The starting design is a 68-residue minibinder that rests two helices against its target, 5-hydroxyisourate hydrolase from Braconidae.

Target sequence: MNKPHISTHILDTSLGNPVPDVSIKLYKYYKTTWSFISESKTLSNGRCEDLLQVANETLTADRYKLVFEVKKYFDSTNTNSLYPEIDVIIEIKNADQNYHLPLLLNPYGYSTYRGS

Starting design: GFEDLSPASQRQIRNHLRVVEIELEDGINDKDLEILIALLVAQFPPDEVEPQREFLKGAEQAVRRIRQ

The binder's first helix lies along the target's Leu11 to Asn17 stretch and reaches its His9 and Arg47. The second meets target Thr13, Leu104 and residues from Ser111 to Ser116. All structures and binding effects here are computed by a model, not measured. Each variant is compared with the parent, the best design so far.

## Variant 1

Problem: Binder Val19, in the first helix, sits against target Leu11, Thr13 and Gly16. What does Val19→Trp do?

Solution: It is expected to hurt badly. The model cannot place this variant reliably, probably because the indole ring is too large for the space valine fills.

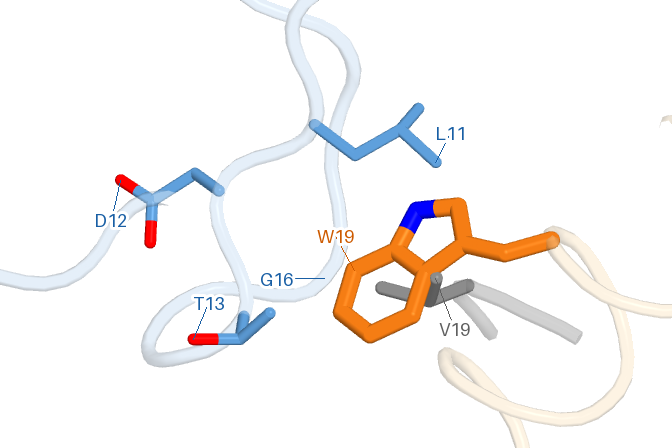
Val19→Trp near target Leu11, Thr13 and Gly16, with the old side chain gray, the new one orange and target residues blue. These views use one predicted model apiece and draw its polar contacts as dashes; the text follows the consensus of the predictions, so the two can differ.

## Variant 2

Problem: Binder Arg18, in the first helix, touches target Gly16. How does Arg18→Leu fare?

Solution: Little change is expected, and the parent stays. Leucine also touches Gly16, suggesting that this contact needs no positive charge.

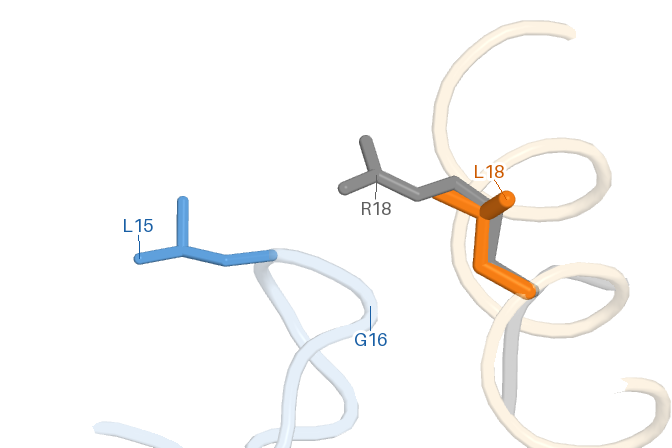
Arg18→Leu beside target Leu15 and Gly16.

## Variant 3

Problem: Binder Asn15, in the first helix, contacts target Ser14 and Leu15 and hydrogen-bonds to the Ser14 backbone. What follows from Asn15→Ala?

Solution: The edit is expected to help and is carried forward. Alanine keeps only the Leu15 contact. Its small size and preference for helices may outweigh the lost bond.

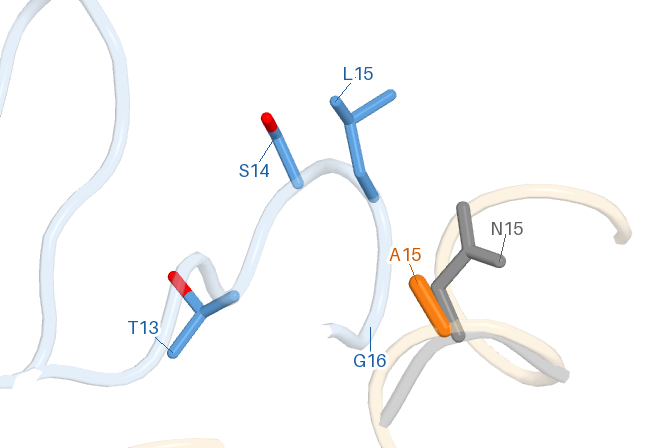
Asn15→Ala with target Thr13 through Gly16.

## Variant 4

Problem: In the first helix, binder Glu23 hydrogen-bonds to target His9, touches Leu11 and forms a salt bridge with Arg47. What about Glu23→Trp?

Solution: This is expected to hurt. Tryptophan lies against target Leu11 and Pro102, but that nonpolar contact apparently cannot replace the two polar links.

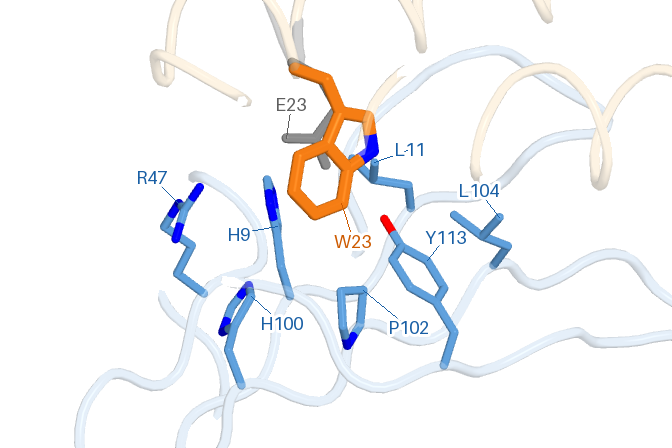
Glu23→Trp among target His9, Leu11, Arg47 and Pro102.

## Variant 5

Problem: Binder Lys31, in the second helix, has no lasting contact with the target. Does Lys31→Arg matter?

Solution: The swap is expected to be neutral and is not kept. Arginine preserves the charge and likewise fails to engage the target, which probably explains the result.

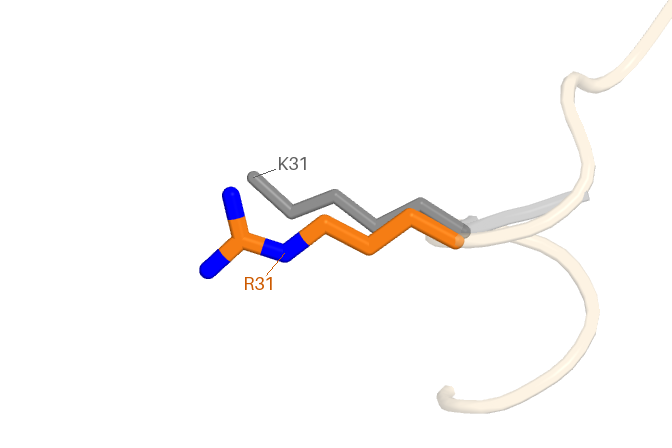
Lys31→Arg, with no target residue close enough to draw.

## Variant 6

Problem: The parent's Ala15 touches target Leu15. What happens with Ala15→Gln?

Solution: Glutamine is expected to hurt. It reaches target Ser14 as well as Leu15, but a longer polar side chain may fit less comfortably against this loop.

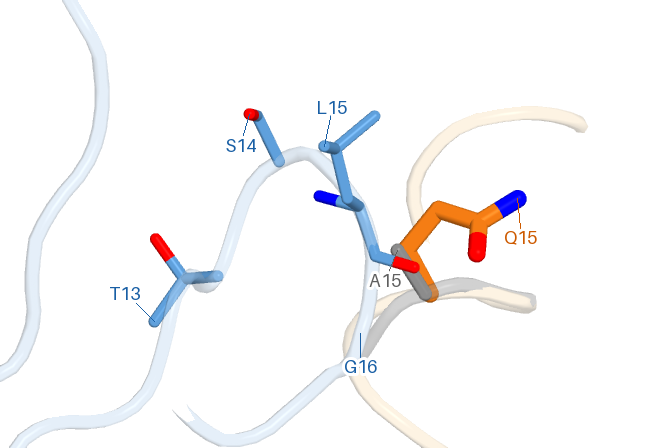
Ala15→Gln facing target Ser14 and Leu15.

## Variant 7

Problem: Binder Ile22, in the first helix, leans on target Leu11. What is the effect of Ile22→Thr?

Solution: The edit is expected to hurt. Threonine holds no consistent target contact, probably being too short and polar to cover the leucine.

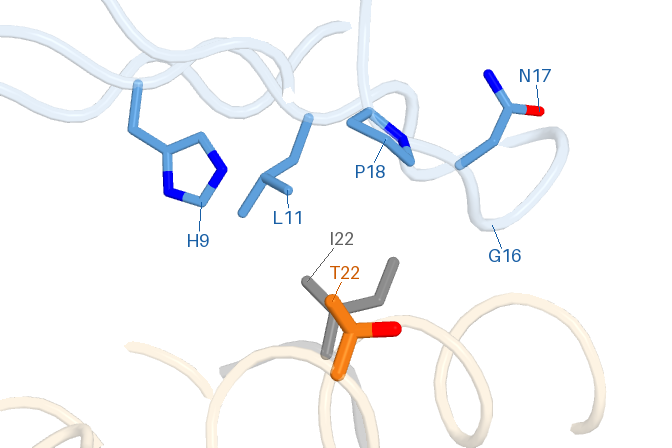
Ile22→Thr near target Leu11, Asn17 and Pro18.

## Variant 8

Problem: Binder Ala15 offers target Leu15 a methyl group. How does Ala15→Tyr compare?

Solution: Tyrosine is expected to hurt. It touches target Ser14 and Leu15, as asparagine and glutamine do, and all three trail alanine. The site seems to prefer a small residue.

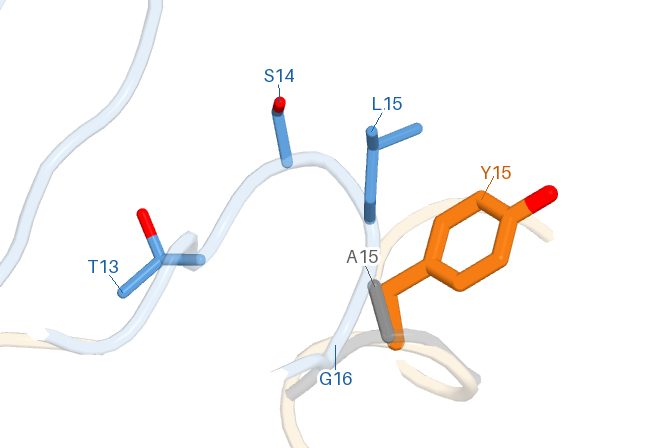
Ala15→Tyr alongside target Thr13 through Gly16.

## Variant 9

Problem: In the binder's first helix, Gln12 hydrogen-bonds to the backbone of target Thr13, and Ala15 meets target Leu15. What do Gln12→His and Ala15→Tyr do together?

Solution: They are expected to hurt greatly. Histidine only grazes target Thr13 and Ser14, while tyrosine contacts Ser14 and Leu15. The drop exceeds that for tyrosine alone, so histidine probably adds a cost in this pairing.

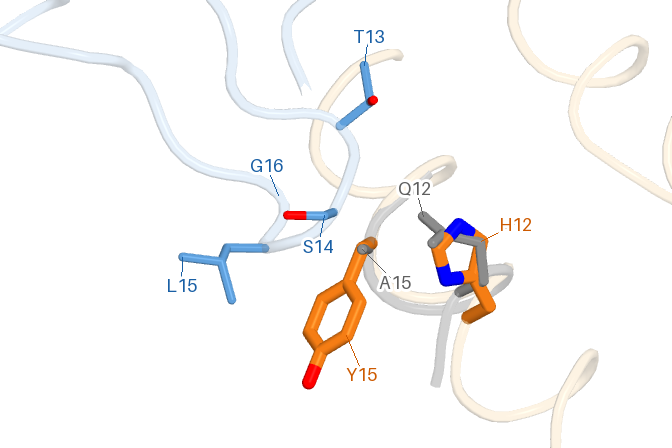
Gln12→His and Ala15→Tyr with target Thr13 through Gly16.

## Variant 10

Problem: Binder Ile22 touches target Leu11. Binder Asp32, in the second helix, contacts target Gly115 and hydrogen-bonds to the backbone and side chain of Ser116. What comes of Ile22→Thr with Asp32→Leu?

Solution: The pair is expected to hurt severely. No dependable bound arrangement emerges. Threonine is already unfavorable alone, and leucine plausibly compounds the loss because its side chain cannot form hydrogen bonds.

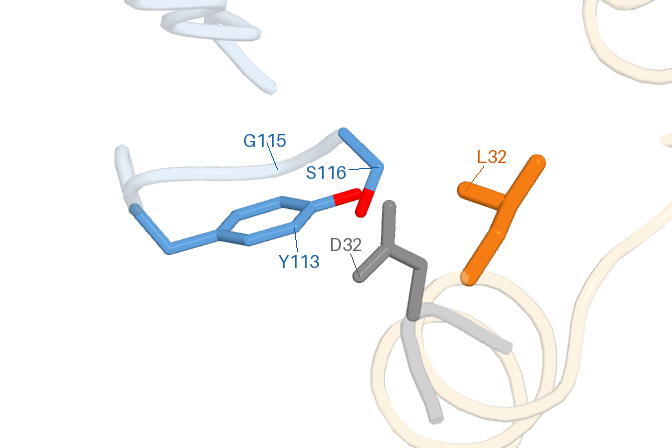
Asp32→Leu near target Tyr113, Gly115 and Ser116, with the variant overlaid on the parent's pose.

## Variant 11

Problem: Binder Ala15 contacts target Leu15, and binder Asp26, further along the same helix, forms a salt bridge with target Arg47. How do Ala15→Glu and Asp26→Asn fare?

Solution: Together they are expected to hurt a great deal. Glutamate touches target Ser14 and Leu15, while asparagine hardly reaches Arg47. Binder Glu23 settles against target His9 and loses its own Arg47 bridge. Lost charge pairing and added bulk may both contribute, but neither edit is tested alone.

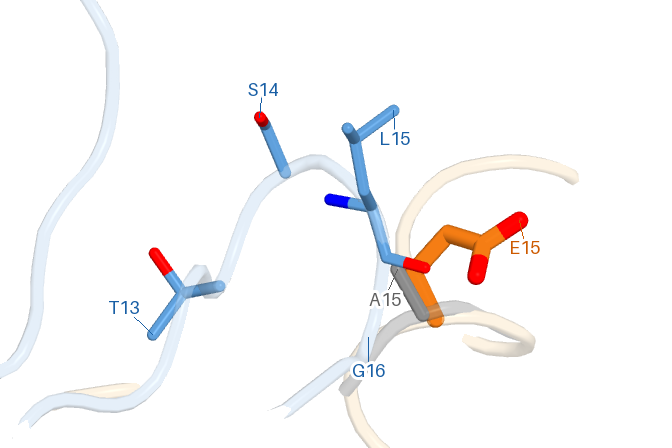
Ala15→Glu next to target Ser14 and Leu15.

## Variant 12

Problem: Binder Ala62, in the third helix, makes no sustained target contact. What does Ala62→Val do?

Solution: It is expected to help, and this variant becomes the parent. Valine also stays off the target. Elsewhere, binder Ala15 gains contact with target Ser14, and binder Gln12 loses its bond to target Thr13. These contacts do not clearly explain the gain, though packing within the binder might.

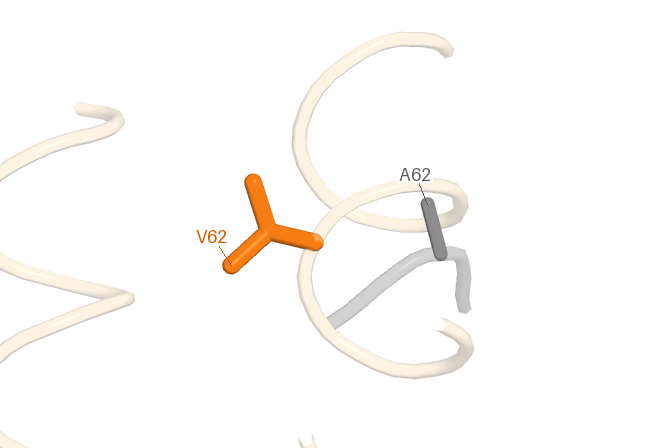
Ala62→Val, with the earlier binder overlaid on the variant's pose and no target residue near enough to draw.

## Variant 13

Problem: Binder Asp32 lies against target Gly115 and Ser116, hydrogen-bonding to the latter's backbone and side chain. What about Asp32→Tyr?

Solution: This edit is expected to hurt sharply. Tyrosine touches target Arg114, Gly115 and Ser116 but makes neither bond. Binder Asn29 also loses its hydrogen bond to Ser116, and binder Glu23 its bridge to target Arg47, suggesting that the ring shifts the wider interface.

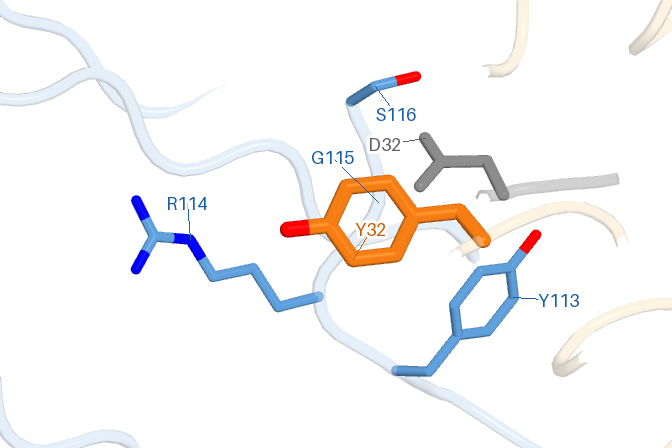
Asp32→Tyr with target Tyr113 through Ser116.

## Variant 14

Problem: Binder Lys57, in the third helix, has no regular partner on the target. Does Lys57→Ala make a difference?

Solution: Essentially none is expected, so the parent stands. Alanine finds no partner either, and the position probably lies outside the interface.

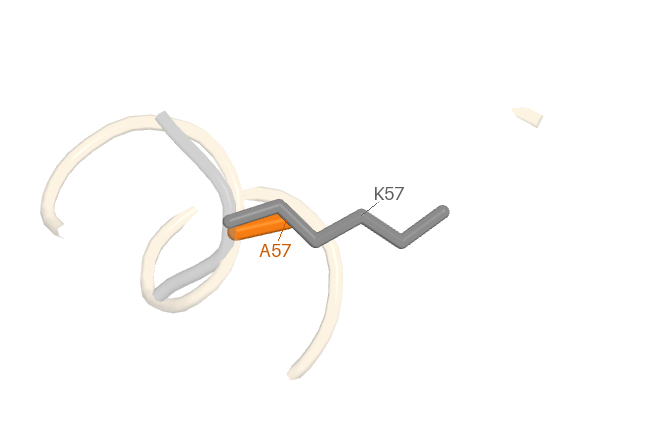
Lys57→Ala, with no target residue within drawing range.

## Variant 15

Problem: Binder Ala15 now touches target Ser14 and Leu15, while binder Asp26 pairs with target Arg47. What follows from Ala15→Asp plus Asp26→Gly?

Solution: The combination is expected to hurt heavily. Aspartate keeps alanine's contacts, but glycine only brushes Arg47, and the salt bridge from binder Glu23 disappears too. Losing both bridges is a likely cause, and glycine may loosen the helix, though the two edits' effects cannot be separated.

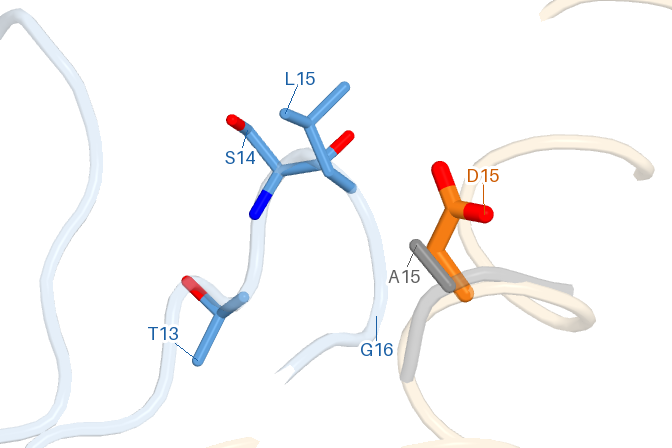
Ala15→Asp beside target Thr13 through Gly16.

## Variant 16

Problem: In the binder's second helix, Lys31 has no stable target contact, and Gln43 hydrogen-bonds to target Thr13. What do Lys31→Arg and Gln43→Glu do?

Solution: They are expected to help, and both are kept. Arginine just skims target Arg114. Glutamate retains the Thr13 bond, nestles against that residue and adds a hydrogen bond to target Asn106. Since Lys31→Arg alone is neutral in an earlier parent, glutamate, with its two accepting oxygens, probably supplies the gain.

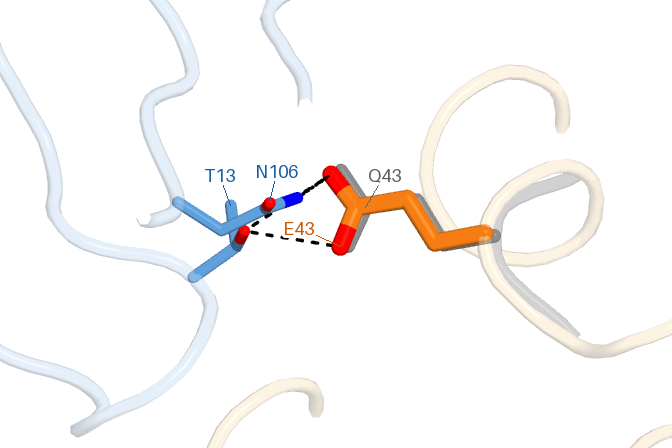
Gln43→Glu with target Thr13 and Asn106.

## What the target wants

The best design overall carries Asn15→Ala, Lys31→Arg, Gln43→Glu and Ala62→Val, and its predicted binding is far better than the starting design's.

Final design: GFEDLSPASQRQIRAHLRVVEIELEDGINDRDLEILIALLVAEFPPDEVEPQREFLKGAEQVVRRIRQ

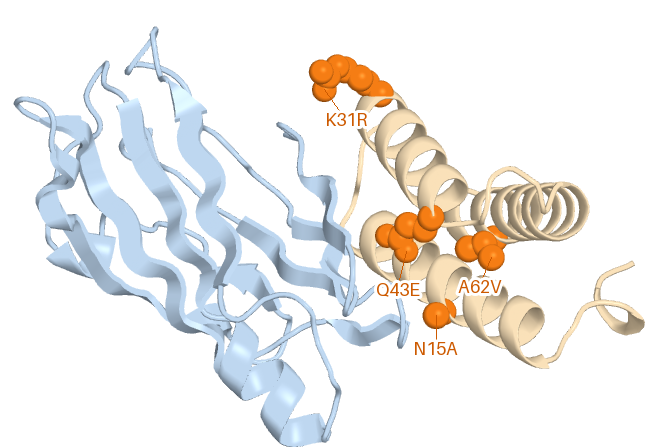
The final complex, with the target pale blue, the binder pale orange and side chains that differ from the start as orange spheres.

The predictions favor a compact nonpolar center, with binder Val19 and Ile22 on target Leu11. Binder Ile35, Leu36 and Leu39 cover the target's Leu104 and Tyr113 patch, though no variant tests them. Around this center, acidic side chains are favored: binder Glu23 and Asp26 at target Arg47, binder Asp32 at target Ser116, and probably binder Glu43 at target Thr13 and Asn106.

Alanine is the preferred residue among those tried at binder position 15, and valine is favored at 62, away from the target. Binder positions 18, 31 and 57 tolerate the edits tried. The predictions argue against bulk at 15 or 19, a small polar residue at 22, and giving up the acids at 23, 32 and probably 26.